Q: How can a nanobody grip a surface that mixes exposed nonpolar groups and bare backbone with charged side chains? The target is the immunity protein Imm1 from Micromonosporaceae, possibly just one domain of it.

Target: MTLWLCDYHGHPYALSDPEEAGRRFDEQVRAVMPHGGRGQTLTVGPAGQPVLRVDVDIDADRAAVRWLPDNSYATTPEAADTGITVYESADVGLVEIPTALVGLDTATARGLVMEYVATAQRPAGVSWIRQA

Starting nanobody: QVQLQESGGGLVQAGGSLRLSCTTSGLDLNYYFASWFRQAPGEEREFVGAITWSDGITDYADSVKGRFTISRDNAKNTFYLQMNSLKTEDTAVYYCAALRFIPSPLRERLNYWGQGTQVTVSS

The predicted pose of the binder on its target:
């Protein structure tokens, strides 16, 4: 079963292994979004069944990572001091991601994507909090 | 109105072939995986395969690889499931679906499903 990374346009990229996932992530987070910034939403998962949502702004070096099956988000002990704005998709546009969800830096978000692709399981290296 | 309509189901003998069609309207398939699922009696619905509309890239469940092929006709907004070398365990209700690439937790996002078509494979 193929895993896919999908960008804000809904364009799917097949991920063959964790290292390809890391390379695709690096290329994608550098893309300039239609609003002129680099904040964007990516999803990762099987065809038509995304399980990992990444909201990331490489310029702010901040990310939110959500596990969609149970609507939980990844946290770390480090507190974020601001939210981020992301271009979610062509039909939604800009979305504000609140500070409470933005608990990761870009490198940590990248690592969670690679771990998901390696294991097909929710990454274990962080704490997860269910959203109410 | 978004509509997905399956056709082509029926009774076929083991080893035979059958082609299902899914005709869509009211939907820009470029934002979706055009997908096939099936559900046998007493079982959970299972993924059969999908095709990306713009690039034509396909993915299949291991149980059907090499026997089933998904294709599309952009001009007709229709995608197909060609089922070859059918086995009795392929007996199920087959559903087509348009599954969204990017979910939006800030607003309701609808995946769309057909009503299902019965495929029965007899020995």
């Amino acid at each position: 079963m193929t895993l896919w990374l999908c960008d804000y346009h809904g364009h799917p990229y097949a991920l063959s292994d964790p290292e390809e996932a890391g390379r695709r992530f690096d290329e994608q987070v550098r893309a300039v979004m239609p609003h002129g910034g680099r904040g964007q939403t990516l999803t990762v998962g099987p065809a038509g069944q995304p399980v990992l949502r990444v909201d990331v702004d490489i310029d702010a070096d901040r990310a939110a990572v959500r596990w969609l099956p149970d609507n939980s988000y990844a946290t770390t002990p480090e507190a974020a001091d601001t939210g981020i704005t992301v271009y979610e998709s062509a039909d939604v546009g800009l979305v504000e991601i609140p500070t409470a969800l933005v608990g990761l830096d870009t490198a940590t978000a990248r690592g969670l994507v690679m771990e998901y692709v390696a294991t097909a399981q929710r990454p274990a290296g962080v704490s997860w909090i269910r959203q109410a | 109105q978004v509509q997905l309509q399956e056709s082509g189901g029926g009774l076929v003998q083991a080893g035979g072939s059958l082609r299902l069609s899914c005709t869509t309207s009211g939907l820009d398939l470029n934002y979706y995986f055009a997908s096939w699922f099936r559900q046998a009696p007493g079982e959970e619905r299972e993924f059969v395969g999908a095709i990306t509309w713009s690039d034509g890239i396909t993915d299949y469940a291991d149980s059907v690889k090499g026997r089933f092929t998904i294709s599309r006709d952009n001009a007709k907004n229709t995608f197909y499931l060609q089922m070859n070398s059918l086995k009795t365990e392929d007996t199920a209700v087959y559903y087509c679906a348009a599954l969204r690439f990017i979910p939006s937790p800030l607003r309701e996002r609808l995946n769309y499903w057909g009503q299902g078509t019965q495929v029965t494979v007899s020995s």

A: It has to cover nonpolar surface while leaving partners for the polar groups it buries. The target offers strand residues such as W4, C6, P12 and T43, a loop around G48, and the acids E88 and D91. Numbering is sequential along each chain, not an antibody scheme. All structures and binding effects here are model predictions, not experimental findings.

Q: The starting nanobody is our template. What about A50T, R100F and S104K together?

A: Its A50 grazes the target's A47, R100 forms a salt bridge with D91, and S104 hydrogen-bonds to E88. The mutant is a poorer predicted binder, with no reliable placement on the target. Losing those polar pairings may be responsible, but the mutations cannot be separated.

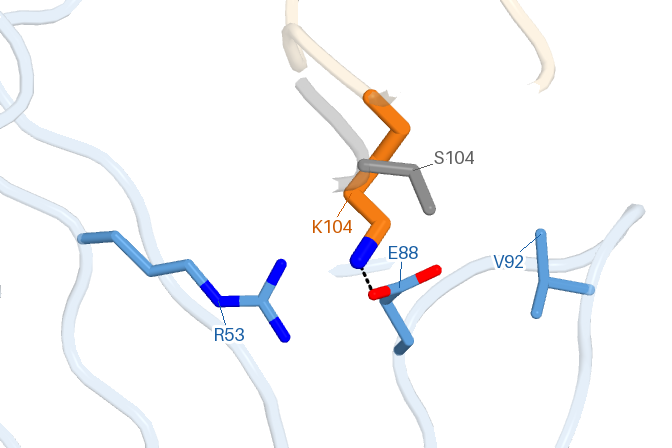
S104K near target R53, E88 and V92, with the old side chain gray, the new one orange and target residues blue. Only one of the repeated predictions is pictured each time, with dashes for its possible hydrogen bonds; the discussion ignores those that don't recur across predictions.

Q: And F33V alone?

A: F33, in CDR1, lies against the target's W4, C6, P12, A47 and G48. Valine makes a poorer predicted binder, and its pose is uncertain. It is probably too short to span that patch.

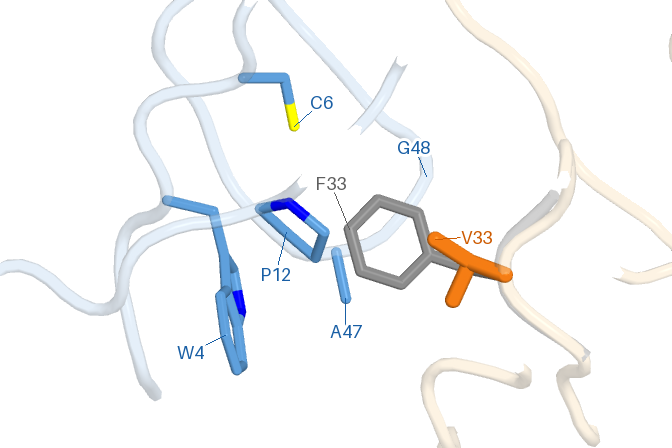
F33V laid onto the earlier pose, with target W4, C6, P12, A47 and G48.

Q: What happens with Y31Q, T52P and D55E?

A: The binder's Y31 brushes target H9 and A90, T52 rests on P12, and D55 has no steady partner. This is a poorer predicted binder, again without a trustworthy pose. Proline could distort CDR2, though it is not tested alone.

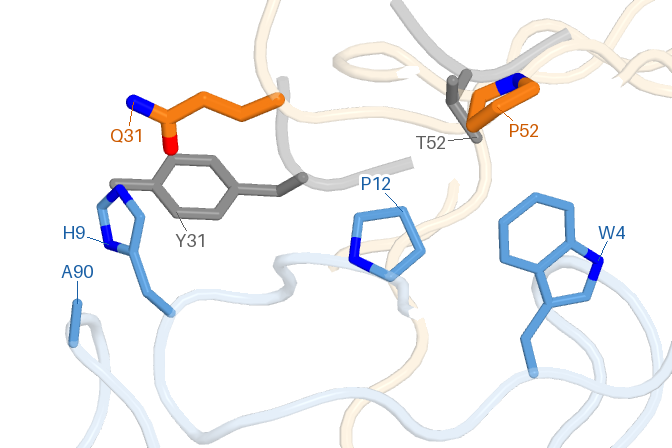
T52P and Y31Q beside target W4, H9, P12 and A90.

Q: How about F101M?

A: F101, in CDR3, contacts the target's C6, G10 and P12, and its backbone hydrogen-bonds to T43. The mutant is a far better predicted binder and becomes the template. In a shifted pose, M101 keeps the backbone bond and lies against W4, C6, V44, G45, G48, Q49 and P50. A flexible, unbranched chain seems to fit where the rigid ring cannot. The binder's T52 also reaches target W4, D59 reaches M1, and R107 bonds to the G48 backbone, while I102 leaves Y8 and P103 leaves P50.

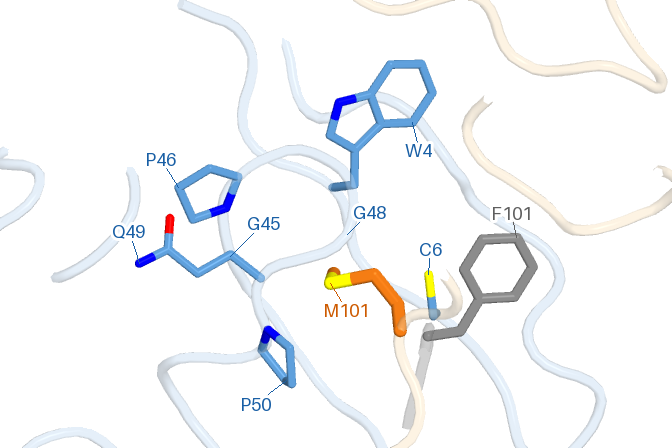
F101M among target W4, C6, G45, G48, Q49 and P50.

Q: What do Y31K, P103M and R109Y do?

A: In the new template, Y31 sits on target G10 and H11, P103 sits on T43 and R53, and R109 has no consistent contact. The result is a far poorer predicted binder with no dependable pose. Removing the proline may loosen CDR3, but any of the three could contribute.

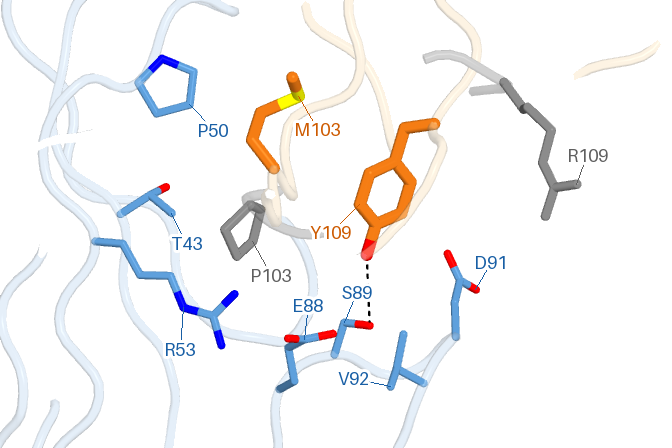
P103M and R109Y with target T43, P50, R53, E88 and D91.

Q: What about D55E by itself?

A: D55, in CDR2, only skims the target's H11 and P12. The mutant is about as good a predicted binder, so the template stays. E55 touches and hydrogen-bonds to H11, and the binder's Y31 gains contact with H9. The new bond may merely replace one with water.

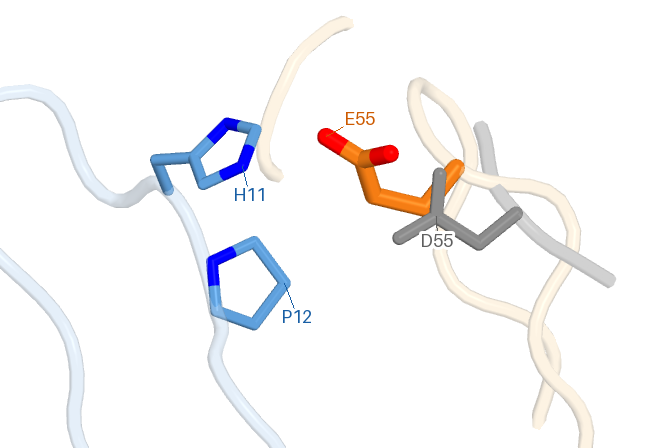
D55E beside target H11 and P12.

Q: Suppose we combine F33W, L99Y and I102F?

A: The binder's F33 covers target W4, P12, A47 and G48, L99 rests on G48, and I102 grazes P50 and D91. Together they give a poorer predicted binder. W33 keeps the same partners, Y99 adds P50, and F102 spreads over a patch including C6, Y8, T43 and E88. However, the pose shifts, costing the binder's T52 its contact with W4 and D59 its bond to the T2 backbone. The added bulk may displace CDR2.

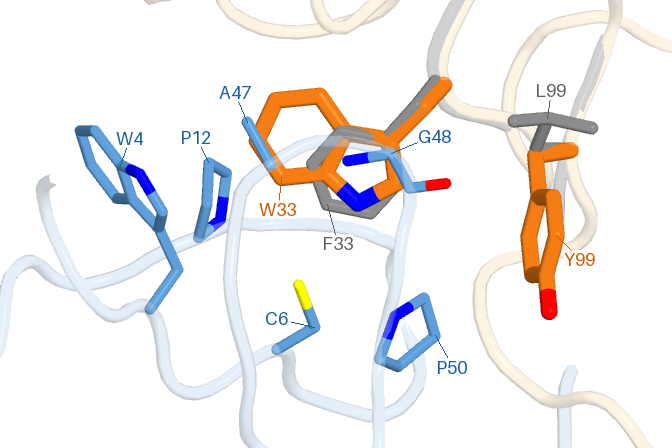
F33W and L99Y with target W4, P12, A47, G48 and P50, the old binder laid onto the new pose.

Q: And L106S?

A: L106, in CDR3, makes only glancing contact with target V92. Serine yields a poorer predicted binder. It brushes E88 and V92, and the pose moves, separating the binder's T52 from target W4 and M101 from V44. The local contacts do not explain this.

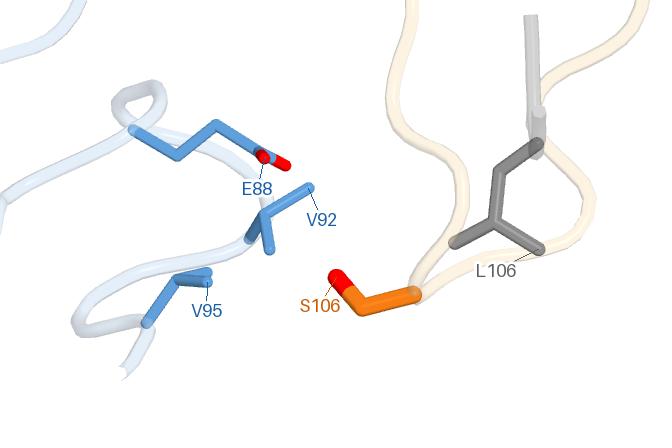
L106S near target E88, V92 and V95, the old binder laid onto the new pose.

Q: How does L99V fare?

A: L99, in CDR3, lies on the target's G48. This mutant is a far poorer predicted binder. V99 still touches G48, but the nanobody shifts: its R100 gains a bond to target S89, while F33 loses P12, T52 loses W4 and M101 loses V44. The shorter, beta-branched side chain may seat the loop differently.

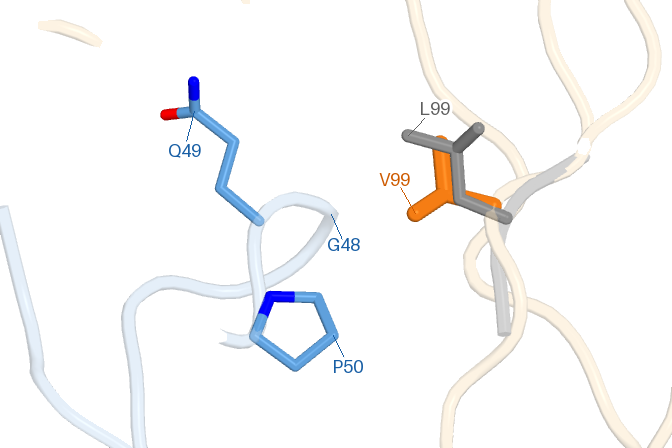
L99V with target G48, Q49 and P50, the old binder laid onto the new pose.

Q: What about D55M?

A: The template's D55 lightly touches target H11 and P12. With methionine, it is a far poorer predicted binder. M55 presses on both, but the pose changes and the binder's M101 loses target V44, G45 and G48. Since glutamate is tolerated, this position may prefer an acid, with a nonpolar chain drawing the nanobody out of place.

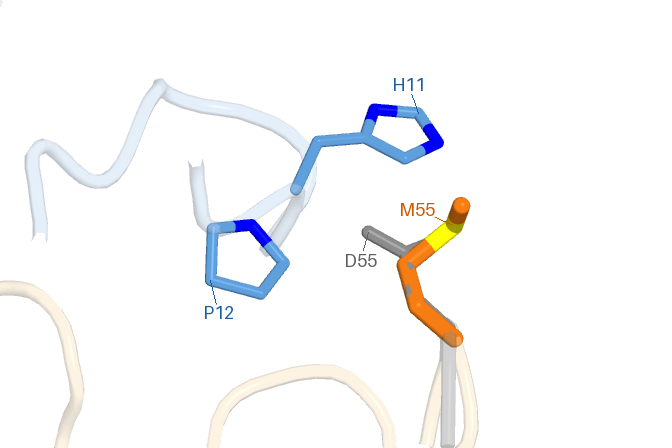
D55M with target H11 and P12, the old binder laid onto the new pose.

Q: And D55L, D59L and R107W together?

A: Besides D55's light contacts, the binder's D59 touches target M1 and T2 and hydrogen-bonds to T2's side chain and backbone. R107 bonds to the G48 backbone and lies on P50. A far poorer predicted binder results, with no convincing placement. Replacing charged groups with hydrophobic ones probably sacrifices useful hydrogen bonds.

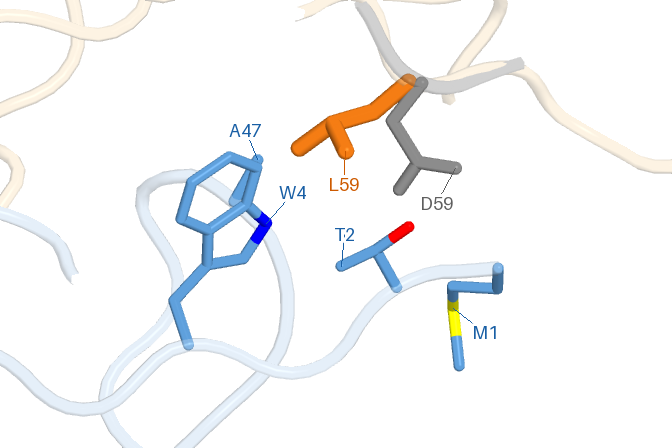
D59L laid onto the earlier pose, with target M1, T2, W4 and A47.

Q: What if D59L comes with S104A and L106M?

A: D59 holds target T2 as before, S104 skims E88 and V92, and L106 skims V92. This too is a far poorer predicted binder with an unresolved pose. The shared D59L is a suspect, since leucine's side chain cannot hydrogen-bond to T2, but neither mutant isolates it.

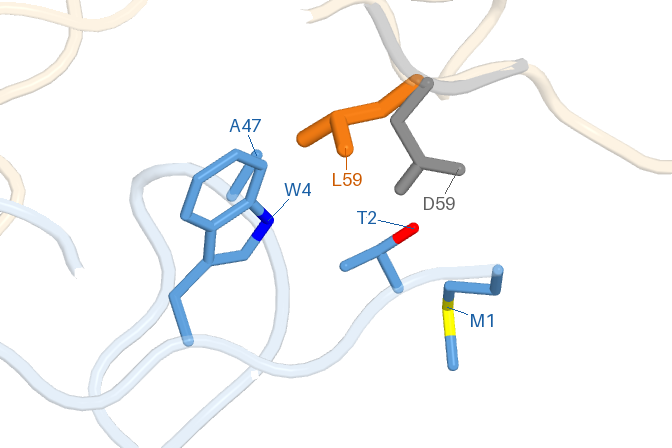
D59L laid onto the earlier pose, beside target M1, T2, W4 and A47.

Q: What does A50V do?

A: A50, in CDR2, just reaches the target's A47. Valine makes the nanobody a far poorer predicted binder. V50 packs against A47, but the pose shifts, and the binder's M101 loses V44 and G45 while D59 loses M1. The extra bulk plausibly acts as a wedge.

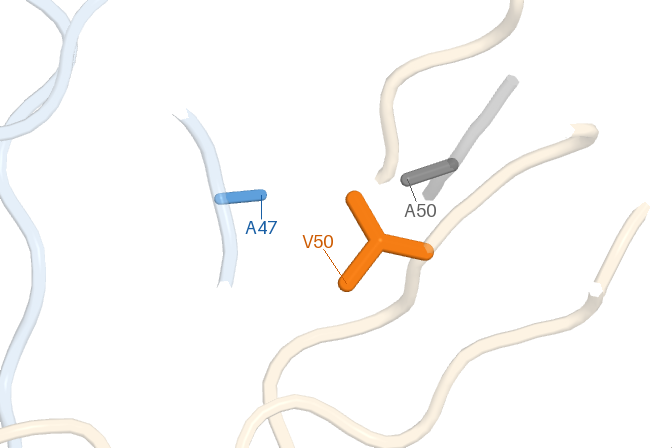
A50V next to target A47.

Q: How about Y31H, L106S and L110Y?

A: The binder's Y31 lies on target G10 and H11, L106 grazes V92, and L110 grazes D91. The mutant is a better predicted binder and becomes the template. H31 stays on G10 and hydrogen-bonds to the H9 backbone, S106 has no steady contact, and Y110 still only grazes D91. The binder's R107 loses its bond to G48. Histidine's new bond may help, but no mutation can be singled out, and L106S alone is unfavorable in the previous template.

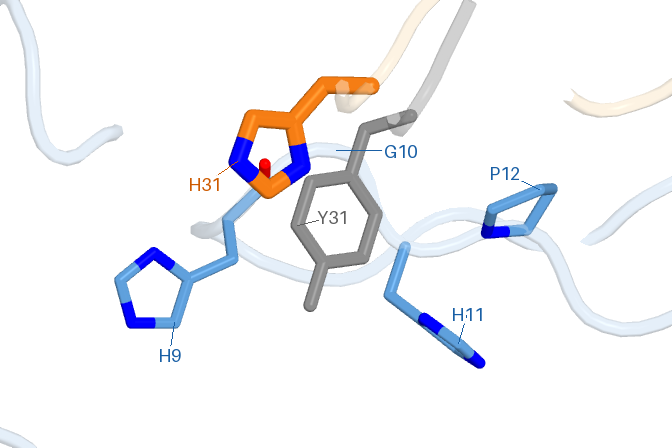
Y31H with target H9, G10, H11 and P12.

Q: And I102L?

A: I102, in CDR3, has only a faint contact with target P50. Leucine gives a better predicted binder, which takes over as template. L102 lightly touches T43, P50, S89 and D91. Such weak contacts explain little, though moving the branch away from the backbone may ease the loop's fit.

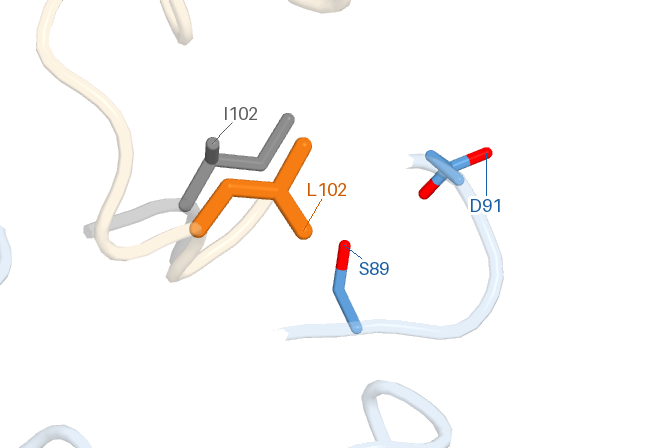
I102L near target S89 and D91.

Q: What about S54D?

A: S54, in CDR2, brushes target H11. The mutant is an essentially unchanged predicted binder, so the template stands. D54 hydrogen-bonds to H11, and as with D55E, that bond brings no evident gain.

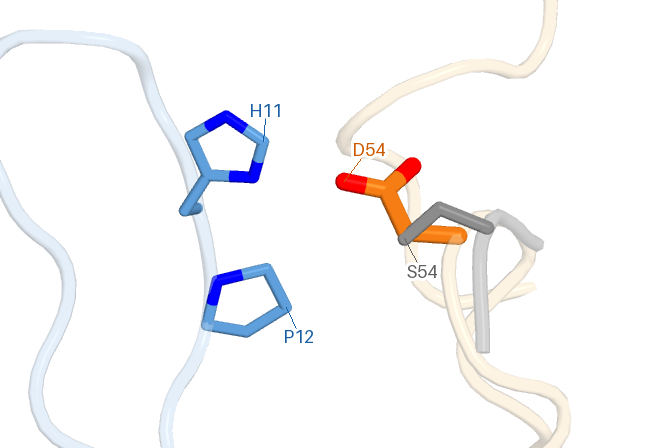
S54D beside target H11 and P12.

Q: Which design is best overall?

A: The one carrying Y31H, F101M, I102L, L106S and L110Y. It is a far better predicted binder than the start, with a confidently modelled interface.

Final nanobody: QVQLQESGGGLVQAGGSLRLSCTTSGLDLNHYFASWFRQAPGEEREFVGAITWSDGITDYADSVKGRFTISRDNAKNTFYLQMNSLKTEDTAVYYCAALRMLPSPSRERYNYWGQGTQVTVSS

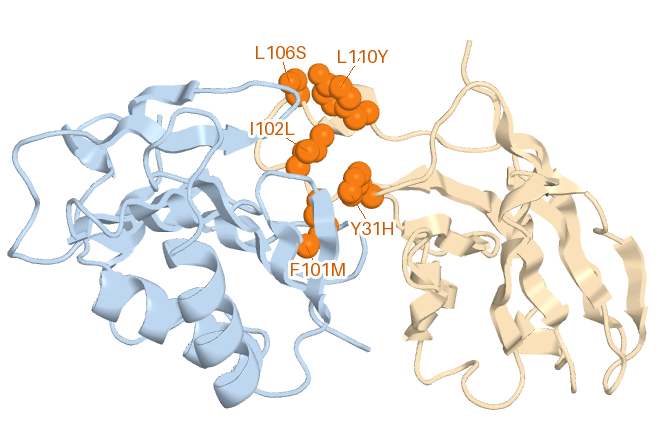
The final complex, with the target pale blue, the binder pale orange and side chains that differ from the start as orange spheres.

Q: So what does this target want from a binder?

A: The predictions favor a nonpolar center: flexible M101 between target W4, C6 and the V44 to P50 stretch, with its backbone bonded to T43, and aromatic F33 across W4, P12, A47 and G48. The binder's T52 and I57 also cover W4, leucine suits positions 99 and 102, and P103 lies over T41, T43, R53 and E88. At the edges, the best design keeps D59 bonded to target T2 and R100 paired with D91, though neither is tested alone. Its H31 rests on G10, but the bond to H9 does not persist in the final model.

The predictions disfavor valine at binder positions 33, 50 and 99, methionine at 55, and enlarging 33, 99 and 102 together. Extra hydrogen bonds to target H11 earn little, and added contact tends to be a poor trade when it moves M101 or CDR2 out of place.